# Reading an Interface, One Substitution at a Time: A Minibinder on a Tetratricopeptide Repeat Protein

The target is a tetratricopeptide repeat protein from the bacterium *Limnohabitans*. Such repeats are built from packed pairs of helices and often serve as docking surfaces for other proteins. Everything below is computed: the structures are predictions, the rankings come from scoring their interfaces, and nothing has been measured in a laboratory.

Target sequence: MAQAESVISLAKAWALANRGEVAAATEMCDTLIRHQPLDADVRYLYAVLLLASGLTDKARETLRHVLYLDPQFAVAYAMLMDVEMCAHDADAALKACKQGLKALSTQPDNQPVPYFKATTFQEFRLHLQQQIDSLSQERHMHDR

The starting binder is a minibinder of 68 residues.

Starting design: QKKDLKLPILLLKQMIRSVRSSGGRHYVDAIRFFIQHIRRMVENDDDVDEEDAEEVEELADELEELIA

In silico complex, binder last:
């Protein structure tokens, strides 16, 4: 990490992204994924960059991969839900909410959600439940 | 030294575009939750770029108005 190769790191990729250098951050994520293919945090940043670029279908696939690698990656459930709602796929959005609520049931109420540190797990689970309730009502009002 | 917020800004802009193109009614609560989070993040971090923080607040206001 402190060697010449430390120029490429997840922290540096986030810094590029936060400066708005989306192409450079995406390229760095691609390199990191080749070197660290099981790292859910790298794939999460990649998904966020895809969303910022409007590449929603690829972001959806990437978010699903994040959750395969780490089923307790809380923010990925919220982002996947948002993506599915934008695609008007209420069934997929509802599935994401239910999976997230179940997977996060063991997280301590007062701990901050990683990448959403202004929000506790209690608040996050409440949000997921509220979305489940809303999506269930909307589905009953619309034909498939 | 100051933290840039360009990524949150790009995400807010994308969300505004999505709402304008789709109406967005059935995901209003999800959008409000995201706005609340972004505002708390900016308020809780004294080291963020001031111009970026102002742009975040402007975009958050615009998005809230679109979903009102």
């Amino acid at each position: 990490m402190a060697q010449a190769e430390s120029v490429i790191s997840l922290a540096k990729a986030w810094a590029l992204a936060n400066r708005g250098e989306v192409a450079a951050a995406t390229e760095m994520c691609d390199t990191l994924i080749r070197h660290q293919p099981l790292d859910a945090d790298v794939r999460y940043l990649y998904a966020v960059l895809l969303l910022a670029s409007g590449l929603t279908d690829k972001a959806r696939e990437t978010l699903r991969h994040v959750l395969y690698l780490d089923p307790q990656f809380a923010v990925a459930y919220a982002m996947l839900m948002d993506v599915e709602m934008c695609a008007h796929d209420a069934d997929a959005a509802l599935k994401a909410c239910k999976q997230g609520l179940k997977a996060l049931s063991t997280q301590p109420d007062n701990q901050p959600v990683p990448y959403f540190k202004a929000t506790t797990f209690q608040e996050f689970r409440l949000h997921l439940q509220q979305q489940i309730d809303s999506l269930s009502q909307e589905r009953h009002m619309h034909d498939r | 030294q100051k933290k840039d917020l360009k990524l949150p800004i790009l995400l807010l802009k994308q969300m505004i575009r999505s709402v304008r193109s789709s109406g967005g009614r059935h995901y209003v609560d999800a959008i409000r939750f995201f706005i609340q989070h972004i505002r708390r993040m900016v308020e809780n971090d004294d080291d963020v770029d001031e111009e970026d923080a102002e742009e975040v607040e402007e975009l958050a206001d615009e998005l809230e108005e679109l979903i009102a």

Two binder helices and the loops beside them do the work. In helix 1, Leu7 sits against the target's Trp14, Ala17 and Val48, and Leu11 against the target's Val48, Leu51 and Ala52. Just before them, the binder's Asp4 lies on the target's Arg19, and Lys6 pairs backbone to backbone with the target's Asn18.

The loop between the helices brings His26 and Tyr27 to the target's Met85. In helix 2, Phe33 nestles among the target's Phe116, Thr119, Phe124 and His127, while Arg40 forms a salt bridge with the target's Glu123. The acidic stretch after helix 2 makes no notable contact.

Each design below changes one or two binder residues in the running best, which at first is this starting design. A substitution is carried forward only if the design ranks better.

## 1. Leucine 7 to phenylalanine

This design swaps leucine 7, in helix 1, for phenylalanine, and it ranks far worse than the running best. Leu7 fits against the target's Trp14, Ala17 and Val48. With Phe7, the prediction no longer places the binder with any confidence. Phenylalanine is just as greasy but bulkier, so the likely problem is fit. Leu7 stays.

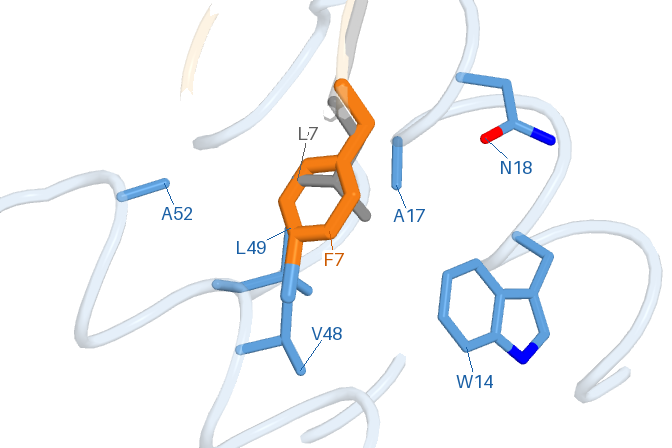
Leucine 7 to phenylalanine, with the old side chain in gray, the new one in orange and target residues, including Trp14, Ala17 and Val48, in blue. These views use one predicted model apiece and draw its polar contacts as dashes; the text counts only contacts that most of the models share.

## 2. Lysine 6 to isoleucine

Here lysine 6, at the start of helix 1, becomes isoleucine. The design ranks far worse. Lys6 shares a backbone-to-backbone hydrogen bond with the target's Asn18 and also touches the target's Arg19 and Gly20. No dependable placement survives with Ile6. A greasy side chain probably gains little beside polar Asn18 and Arg19. Lys6 is kept.

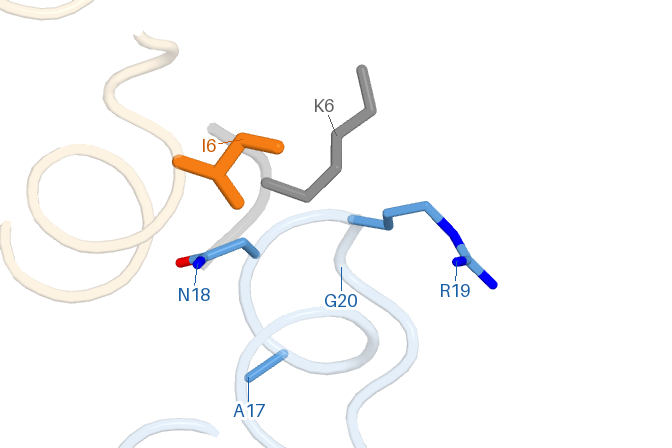
Lysine 6 to isoleucine, near the target's Ala17, Asn18, Arg19 and Gly20.

## 3. Serine 18 to lysine

Serine 18, further along helix 1, is replaced by lysine, and the design ranks better. Ser18 only grazes the target's Cys86, whereas Lys18 forms a hydrogen bond to the target's Thr56. Elsewhere, the binder's His37 gains contact with the target's Ala118 and a hydrogen bond to Thr119. Lysine's longer, polar side chain plausibly reaches a partner that serine cannot. Lys18 joins the running best.

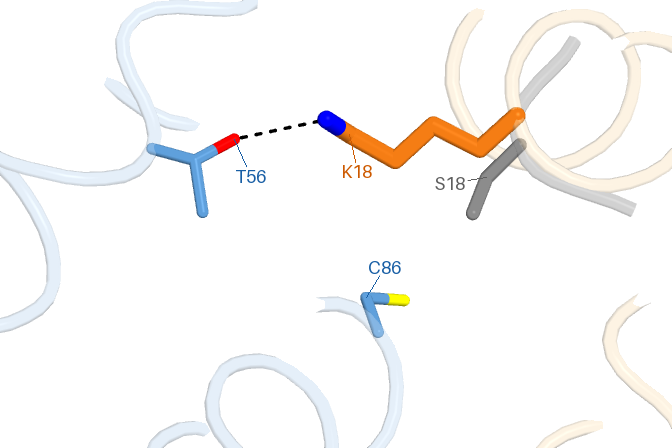
Serine 18 to lysine, with the target's Thr56 and Cys86.

## 4. Phenylalanine 33 to leucine

Phenylalanine 33, in helix 2, gives way to leucine. Ranked against the running best, this design is far worse. Phe33 sits among the target's Phe116, Thr119, Phe124 and His127, and with Leu33 the predicted docking becomes unreliable. Leucine is greasy but has no ring, so it may be a poor substitute in a largely aromatic setting. Phe33 remains.

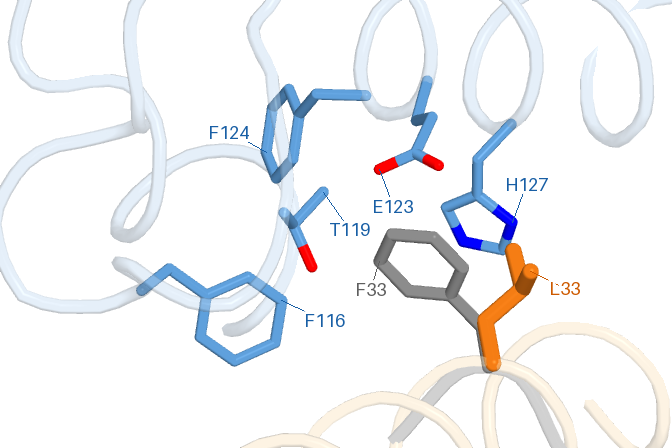
Phenylalanine 33 to leucine, laid onto the earlier design's pose, with the target's Phe116, Thr119, Glu123, Phe124 and His127.

## 5. Leucine 7 to methionine

Position 7 changes again, this time from leucine to methionine, and again the design ranks far worse. The contacts at stake are those with the target's Trp14, Ala17 and Val48, and the model finds no convincing pose to replace them. Methionine is hydrophobic and close to leucine in size, but unbranched. Greasiness alone therefore seems insufficient here; leucine's particular shape may matter. Leu7 stays.

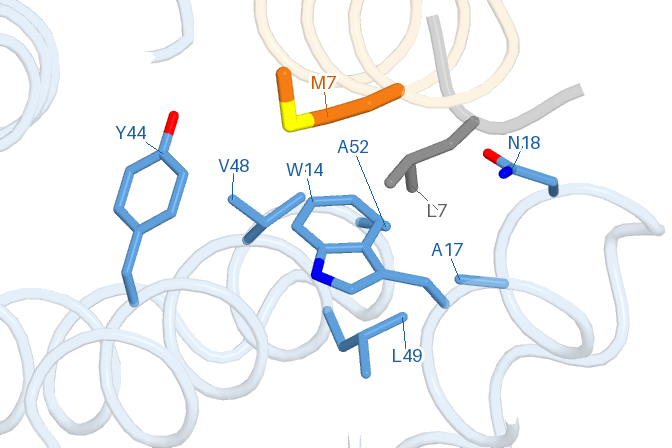
Leucine 7 to methionine, with target residues including Trp14, Ala17, Asn18 and Val48.

## 6. Phenylalanine 33 to tyrosine

Phenylalanine 33 becomes tyrosine, which amounts to adding one hydroxyl group. Even so, the design ranks far worse. The ring that touches the target's Phe116, Thr119, Phe124 and His127 is still aromatic, yet the binder loses its confident placement. The added hydroxyl is polar and takes up room, and this contact may tolerate neither. Phe33 is retained.

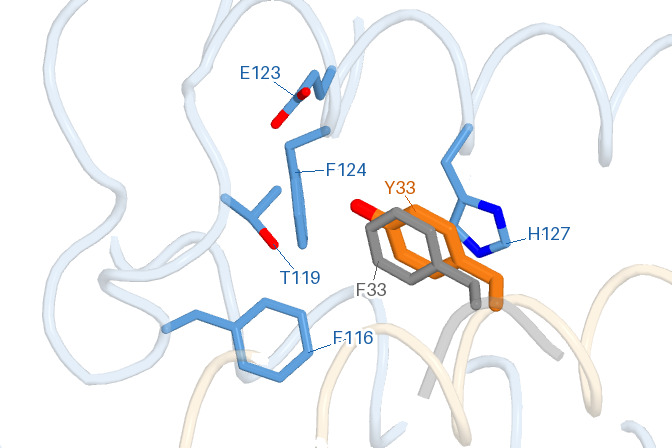
Phenylalanine 33 to tyrosine, laid onto the earlier design's pose, with the target's Phe116, Thr119, Glu123, Phe124 and His127.

## 7. Histidine 26 to lysine

In the loop between the helices, histidine 26 is exchanged for lysine, and the design ranks far worse. His26 touches the target's Met85 and Glu138; Lys26 gives up both and merely brushes the target's His88. The lost contacts fit the poorer ranking but do not explain it, since a positive lysine ought to suit negative Glu138. His26 stays.

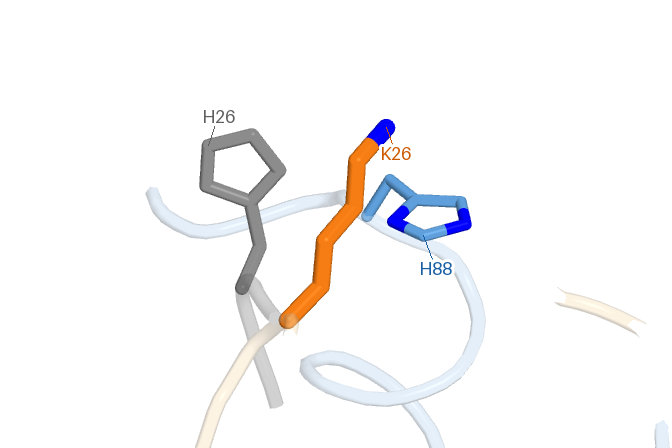
Histidine 26 to lysine, with the old binder laid onto the new pose, near the target's His88.

## 8. Leucine 10 to arginine and serine 22 to phenylalanine

Two substitutions arrive together in helix 1: leucine 10 to arginine and serine 22 to phenylalanine. The pair ranks far worse. Both original residues touch the target only lightly, Leu10 at Gly20, Val22 and Ala52, and Ser22 at His88. The new combination yields no trustworthy pose. A charged arginine near Val22 and Ala52 is a possible culprit, but the two changes cannot be separated. Neither is kept.

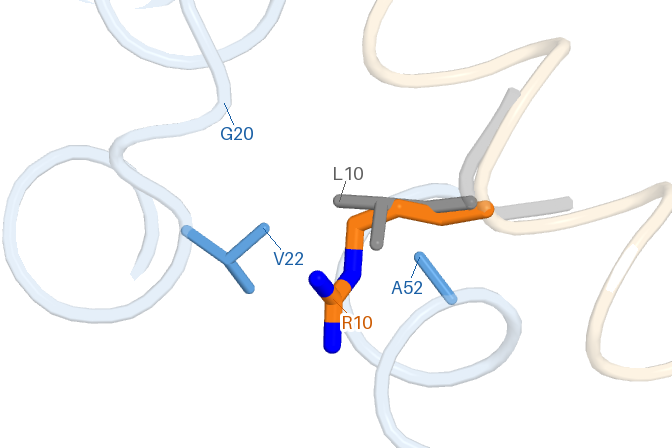
Leucine 10 to arginine, laid onto the earlier design's pose, with the target's Gly20, Val22 and Ala52.

## 9. Arginine 40 to asparagine and methionine 41 to isoleucine

Late in helix 2, arginine 40 becomes asparagine and methionine 41 becomes isoleucine. This design, too, ranks far worse. Arg40 holds a salt bridge with the target's Glu123, while Met41 just skims the target's Ala118. Once both are replaced, the docking is no longer predicted with confidence. Asparagine carries no charge and cannot form that salt bridge, a plausible cause, though the effect of isoleucine is not isolated. Arg40 and Met41 remain.

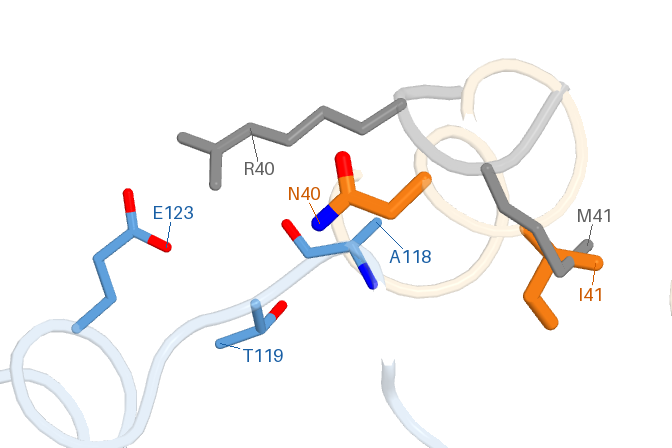
Arginine 40 to asparagine and methionine 41 to isoleucine, laid onto the earlier design's pose, with the target's Ala118, Thr119 and Glu123.

## 10. Glutamine 14 to isoleucine and alanine 30 to valine

This design pairs glutamine 14 to isoleucine, in helix 1, with alanine 30 to valine, in helix 2, and ranks far worse. The side chain of Gln14 hydrogen-bonds to the backbone of the target's Ala52. Ala30 has slight contact with the target's Met81, Asp82, His127 and Gln131. The altered binder has no well-defined position. Isoleucine's side chain cannot hydrogen-bond, which may contribute, but the blame cannot be divided. Both original residues stay.

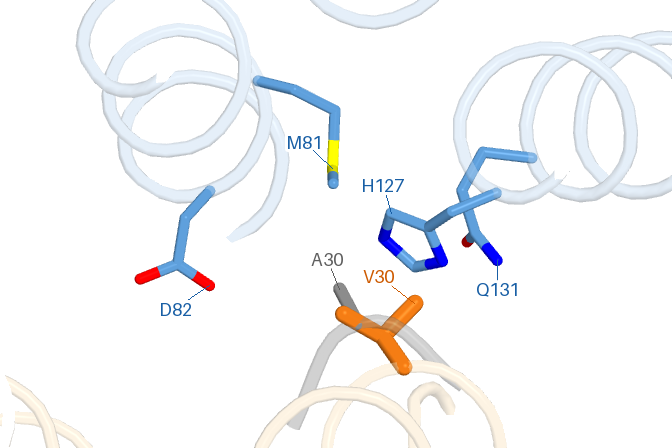
Alanine 30 to valine, with the target's Met81, Asp82, His127 and Gln131.

## 11. Lysine 6 to tyrosine and phenylalanine 33 to tyrosine

Lysine 6 and phenylalanine 33 both become tyrosine, and the design ranks far worse. Lys6 contributes its contacts at the target's Asn18, Arg19 and Gly20, Phe33 those around the target's Phe116 and Phe124; the prediction secures neither set. Phenylalanine 33 to tyrosine alone already ranks far worse on this same background, so the pair says little about tyrosine at position 6. Lys6 and Phe33 are kept.

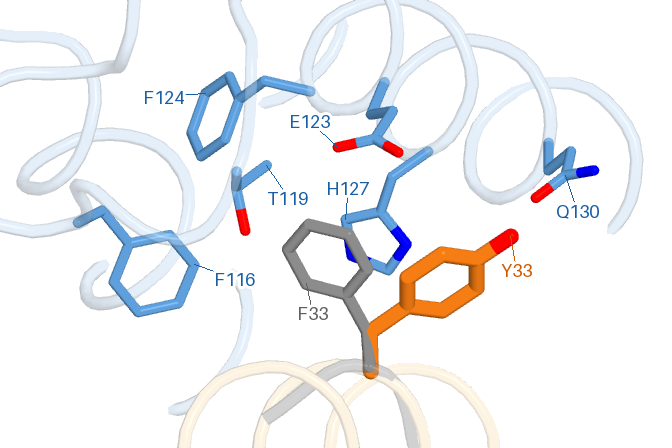
Phenylalanine 33 to tyrosine, laid onto the earlier design's pose, with target residues including Phe116, Glu123, Phe124 and His127.

## 12. Aspartate 4 to proline and histidine 37 to asparagine

Aspartate 4, in the loop before helix 1, becomes proline, and histidine 37, in helix 2, becomes asparagine. Together they rank better. Pro4 touches the target's Asn18 as well as Arg19, which Asp4 already met. Asn37 keeps contact with the target's Phe116 and the hydrogen bond to Thr119 but leaves Ala118. The binder's Leu7 also gains contact with the target's Asn18. Asparagine may keep the polar link with less bulk, though the pair shares the credit. Both are carried forward.

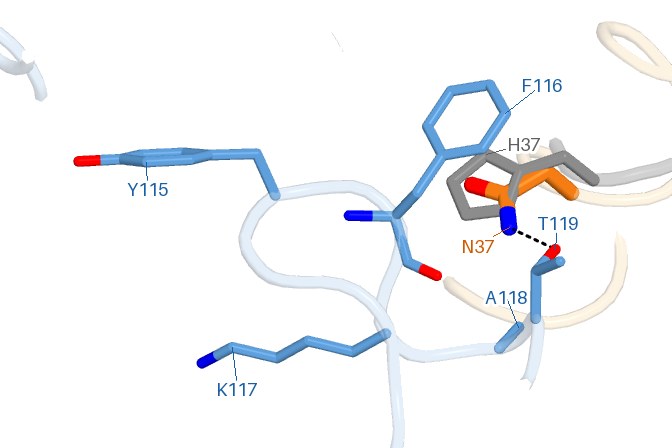
Histidine 37 to asparagine, with the target's Tyr115, Phe116, Lys117, Ala118 and Thr119.

## 13. Histidine 26 to lysine, on the newer background

Histidine 26 to lysine returns, now alongside Lys18, Pro4 and Asn37, and the design ranks about the same. His26 makes only light contact with the target's Met85, while Lys26 rests against the target's Glu138. Opposite charges may favor that contact, but it brings no gain in rank. The earlier, much poorer result for this substitution therefore depends on its background. His26 stays.

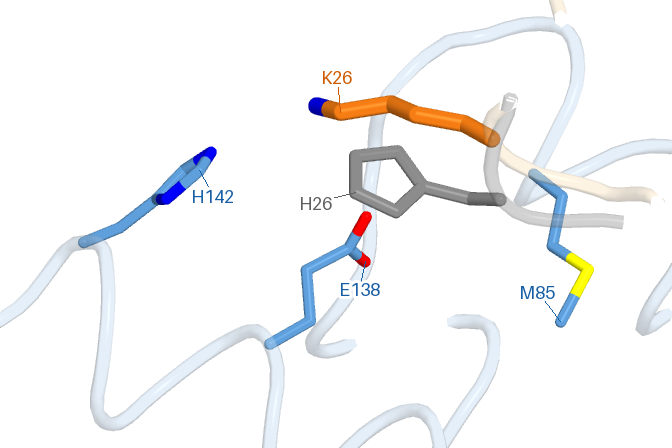
Histidine 26 to lysine, with the target's Met85, Glu138 and His142.

## 14. Aspartate 29 to glycine

Aspartate 29, near the start of helix 2, is cut back to glycine, leaving the ranking essentially unchanged. Either residue has only a passing touch with the target's His127 and Gln131. Removing a side chain that does so little would be expected to matter little. Asp29 is retained.

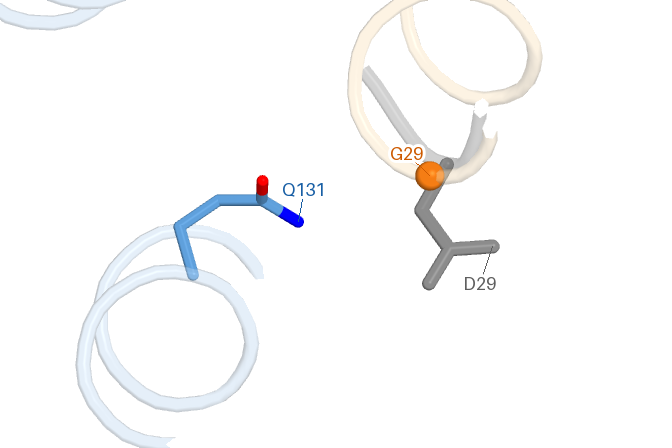
Aspartate 29 to glycine, with the target's Gln131.

## 15. Aspartate 29 to leucine and asparagine 37 to histidine

Aspartate 29 becomes leucine while asparagine 37 reverts to histidine, and the design ranks worse. Leu29 settles against the target's Gln131. His37 regains the target's Ala118 but loses the hydrogen bond to Thr119, and the binder's Leu7 no longer reaches the target's Asn18. The missing polar link may account for the drop, though this design alone cannot assign it to one substitution. The running best is unchanged.

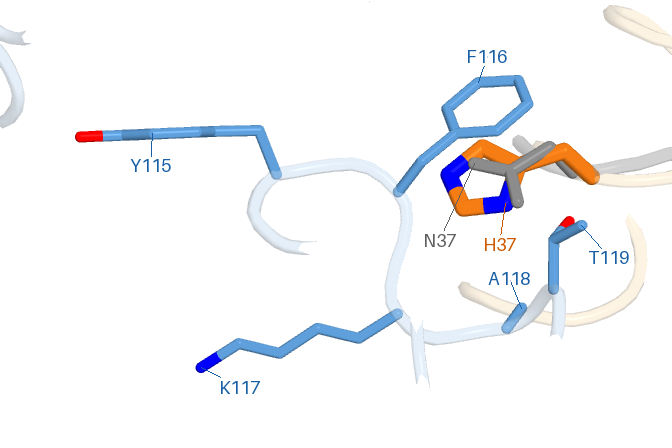
Asparagine 37 to histidine, with the target's Tyr115, Phe116, Lys117, Ala118 and Thr119.

## 16. Aspartate 29 to leucine

Now aspartate 29 to leucine stands alone, and the design ranks about the same. Leu29 again lies on the target's Gln131, where Asp29 makes only marginal contact. A greasy side chain on a polar glutamine may offer little net advantage. The comparison also points to histidine 37, rather than leucine 29, as the source of the preceding drop. Asp29 stays.

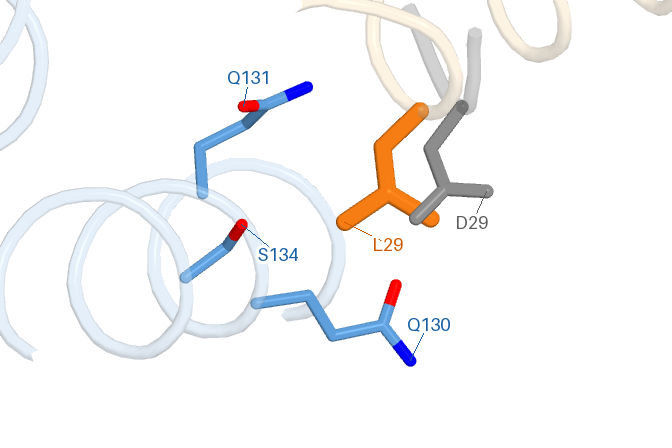
Aspartate 29 to leucine, with the target's Gln130, Gln131 and Ser134.

## 17. Alanine 30 to serine

Alanine 30, in helix 2, becomes serine, and the design ranks better. Ala30 lightly touches the target's Met81, His127 and Gln131; Ser30 hydrogen-bonds to the target's Asp82 and Gln131. The binder's Phe33 also picks up contact with the target's Glu123. Serine is nearly as small as alanine but can hydrogen-bond, which probably suits these polar neighbors. Ser30 enters the running best.

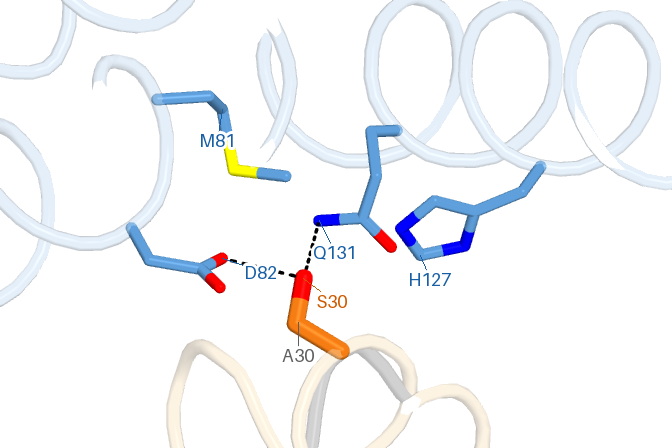
Alanine 30 to serine, with the target's Met81, Asp82, His127 and Gln131.

## 18. Arginine 25 to lysine and aspartate 47 to glycine

Two loop residues change: arginine 25 to lysine and aspartate 47 to glycine. The design ranks about the same. None of the four side chains, old or new, keeps steady contact with the target, so a flat result is unsurprising. Arg25 and Asp47 stay.

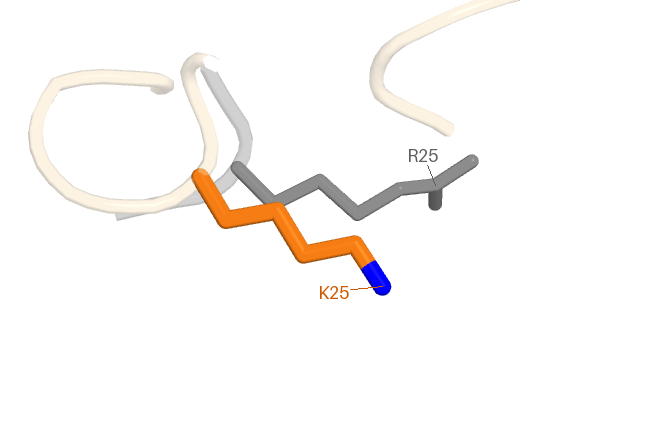
Arginine 25 to lysine, with no target residue close enough to be drawn.

## 19. Leucine 7 to asparagine

Leucine 7 is replaced by asparagine, and the design ranks far worse. In the running best, Leu7 touches the target's Trp14, Ala17, Asn18 and Val48. With Asn7, a credible docked arrangement is lost. A polar amide is likely a poor match for the mostly nonpolar surface there. Leu7 is kept.

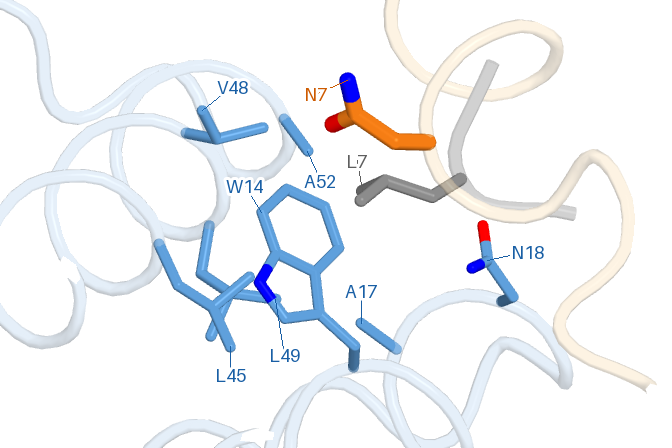
Leucine 7 to asparagine, laid onto the earlier design's pose, with target residues including Trp14, Ala17, Asn18 and Val48.

## The overall best

The overall best carries four substitutions: aspartate 4 to proline, serine 18 to lysine, alanine 30 to serine and histidine 37 to asparagine. It ranks far better than the starting design, with a confidently predicted interface. Whether it binds in reality is unknown.

Final design: QKKPLKLPILLLKQMIRKVRSSGGRHYVDSIRFFIQNIRRMVENDDDVDEEDAEEVEELADELEELIA

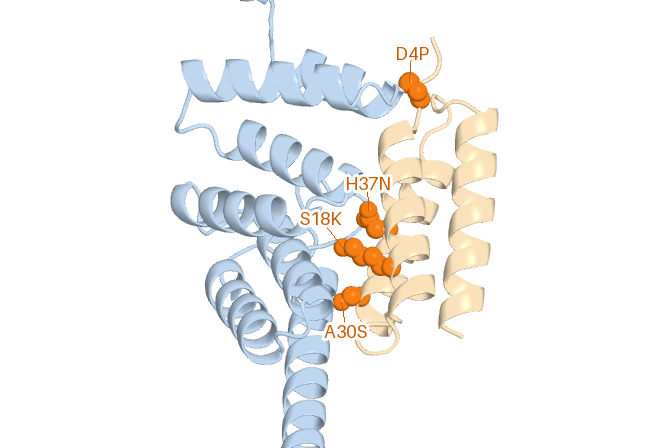
The whole final complex, with the target in pale blue, the binder in pale orange and the side chains that differ from the start as orange spheres.

## What this target wants from a binder

The predictions favor two firm hydrophobic anchors. Against the target's Trp14, Ala17 and Val48, position 7 wants leucine: phenylalanine, methionine and asparagine all rank far worse. Among the target's Phe116, Phe124 and His127, position 33 wants phenylalanine, since neither leucine nor tyrosine holds up.

Around these anchors, the predictions favor polar side chains matched to polar partners. Lysine at 18 meets the target's Thr56, and a small serine at 30 meets Asp82 and Gln131. Asparagine at 37 serves Phe116 and Thr119 better than histidine does. Proline at 4 arrives only together with asparagine 37, so its own value is unproven.

Lysine at 6 is preferable to isoleucine; tyrosine there has no clean test. Keeping arginine at 40, opposite the target's Glu123, and glutamine at 14, beside Ala52, looks prudent, although both were changed only in pairs. Position 29 tolerates glycine or leucine without benefit, and lysine at 26 depends on its background.

What to avoid, then, is reshaping the two anchors, even conservatively, or giving up a polar contact for a greasy side chain. Changes that never reach the target, such as the pair at 25 and 47, offer little to gain.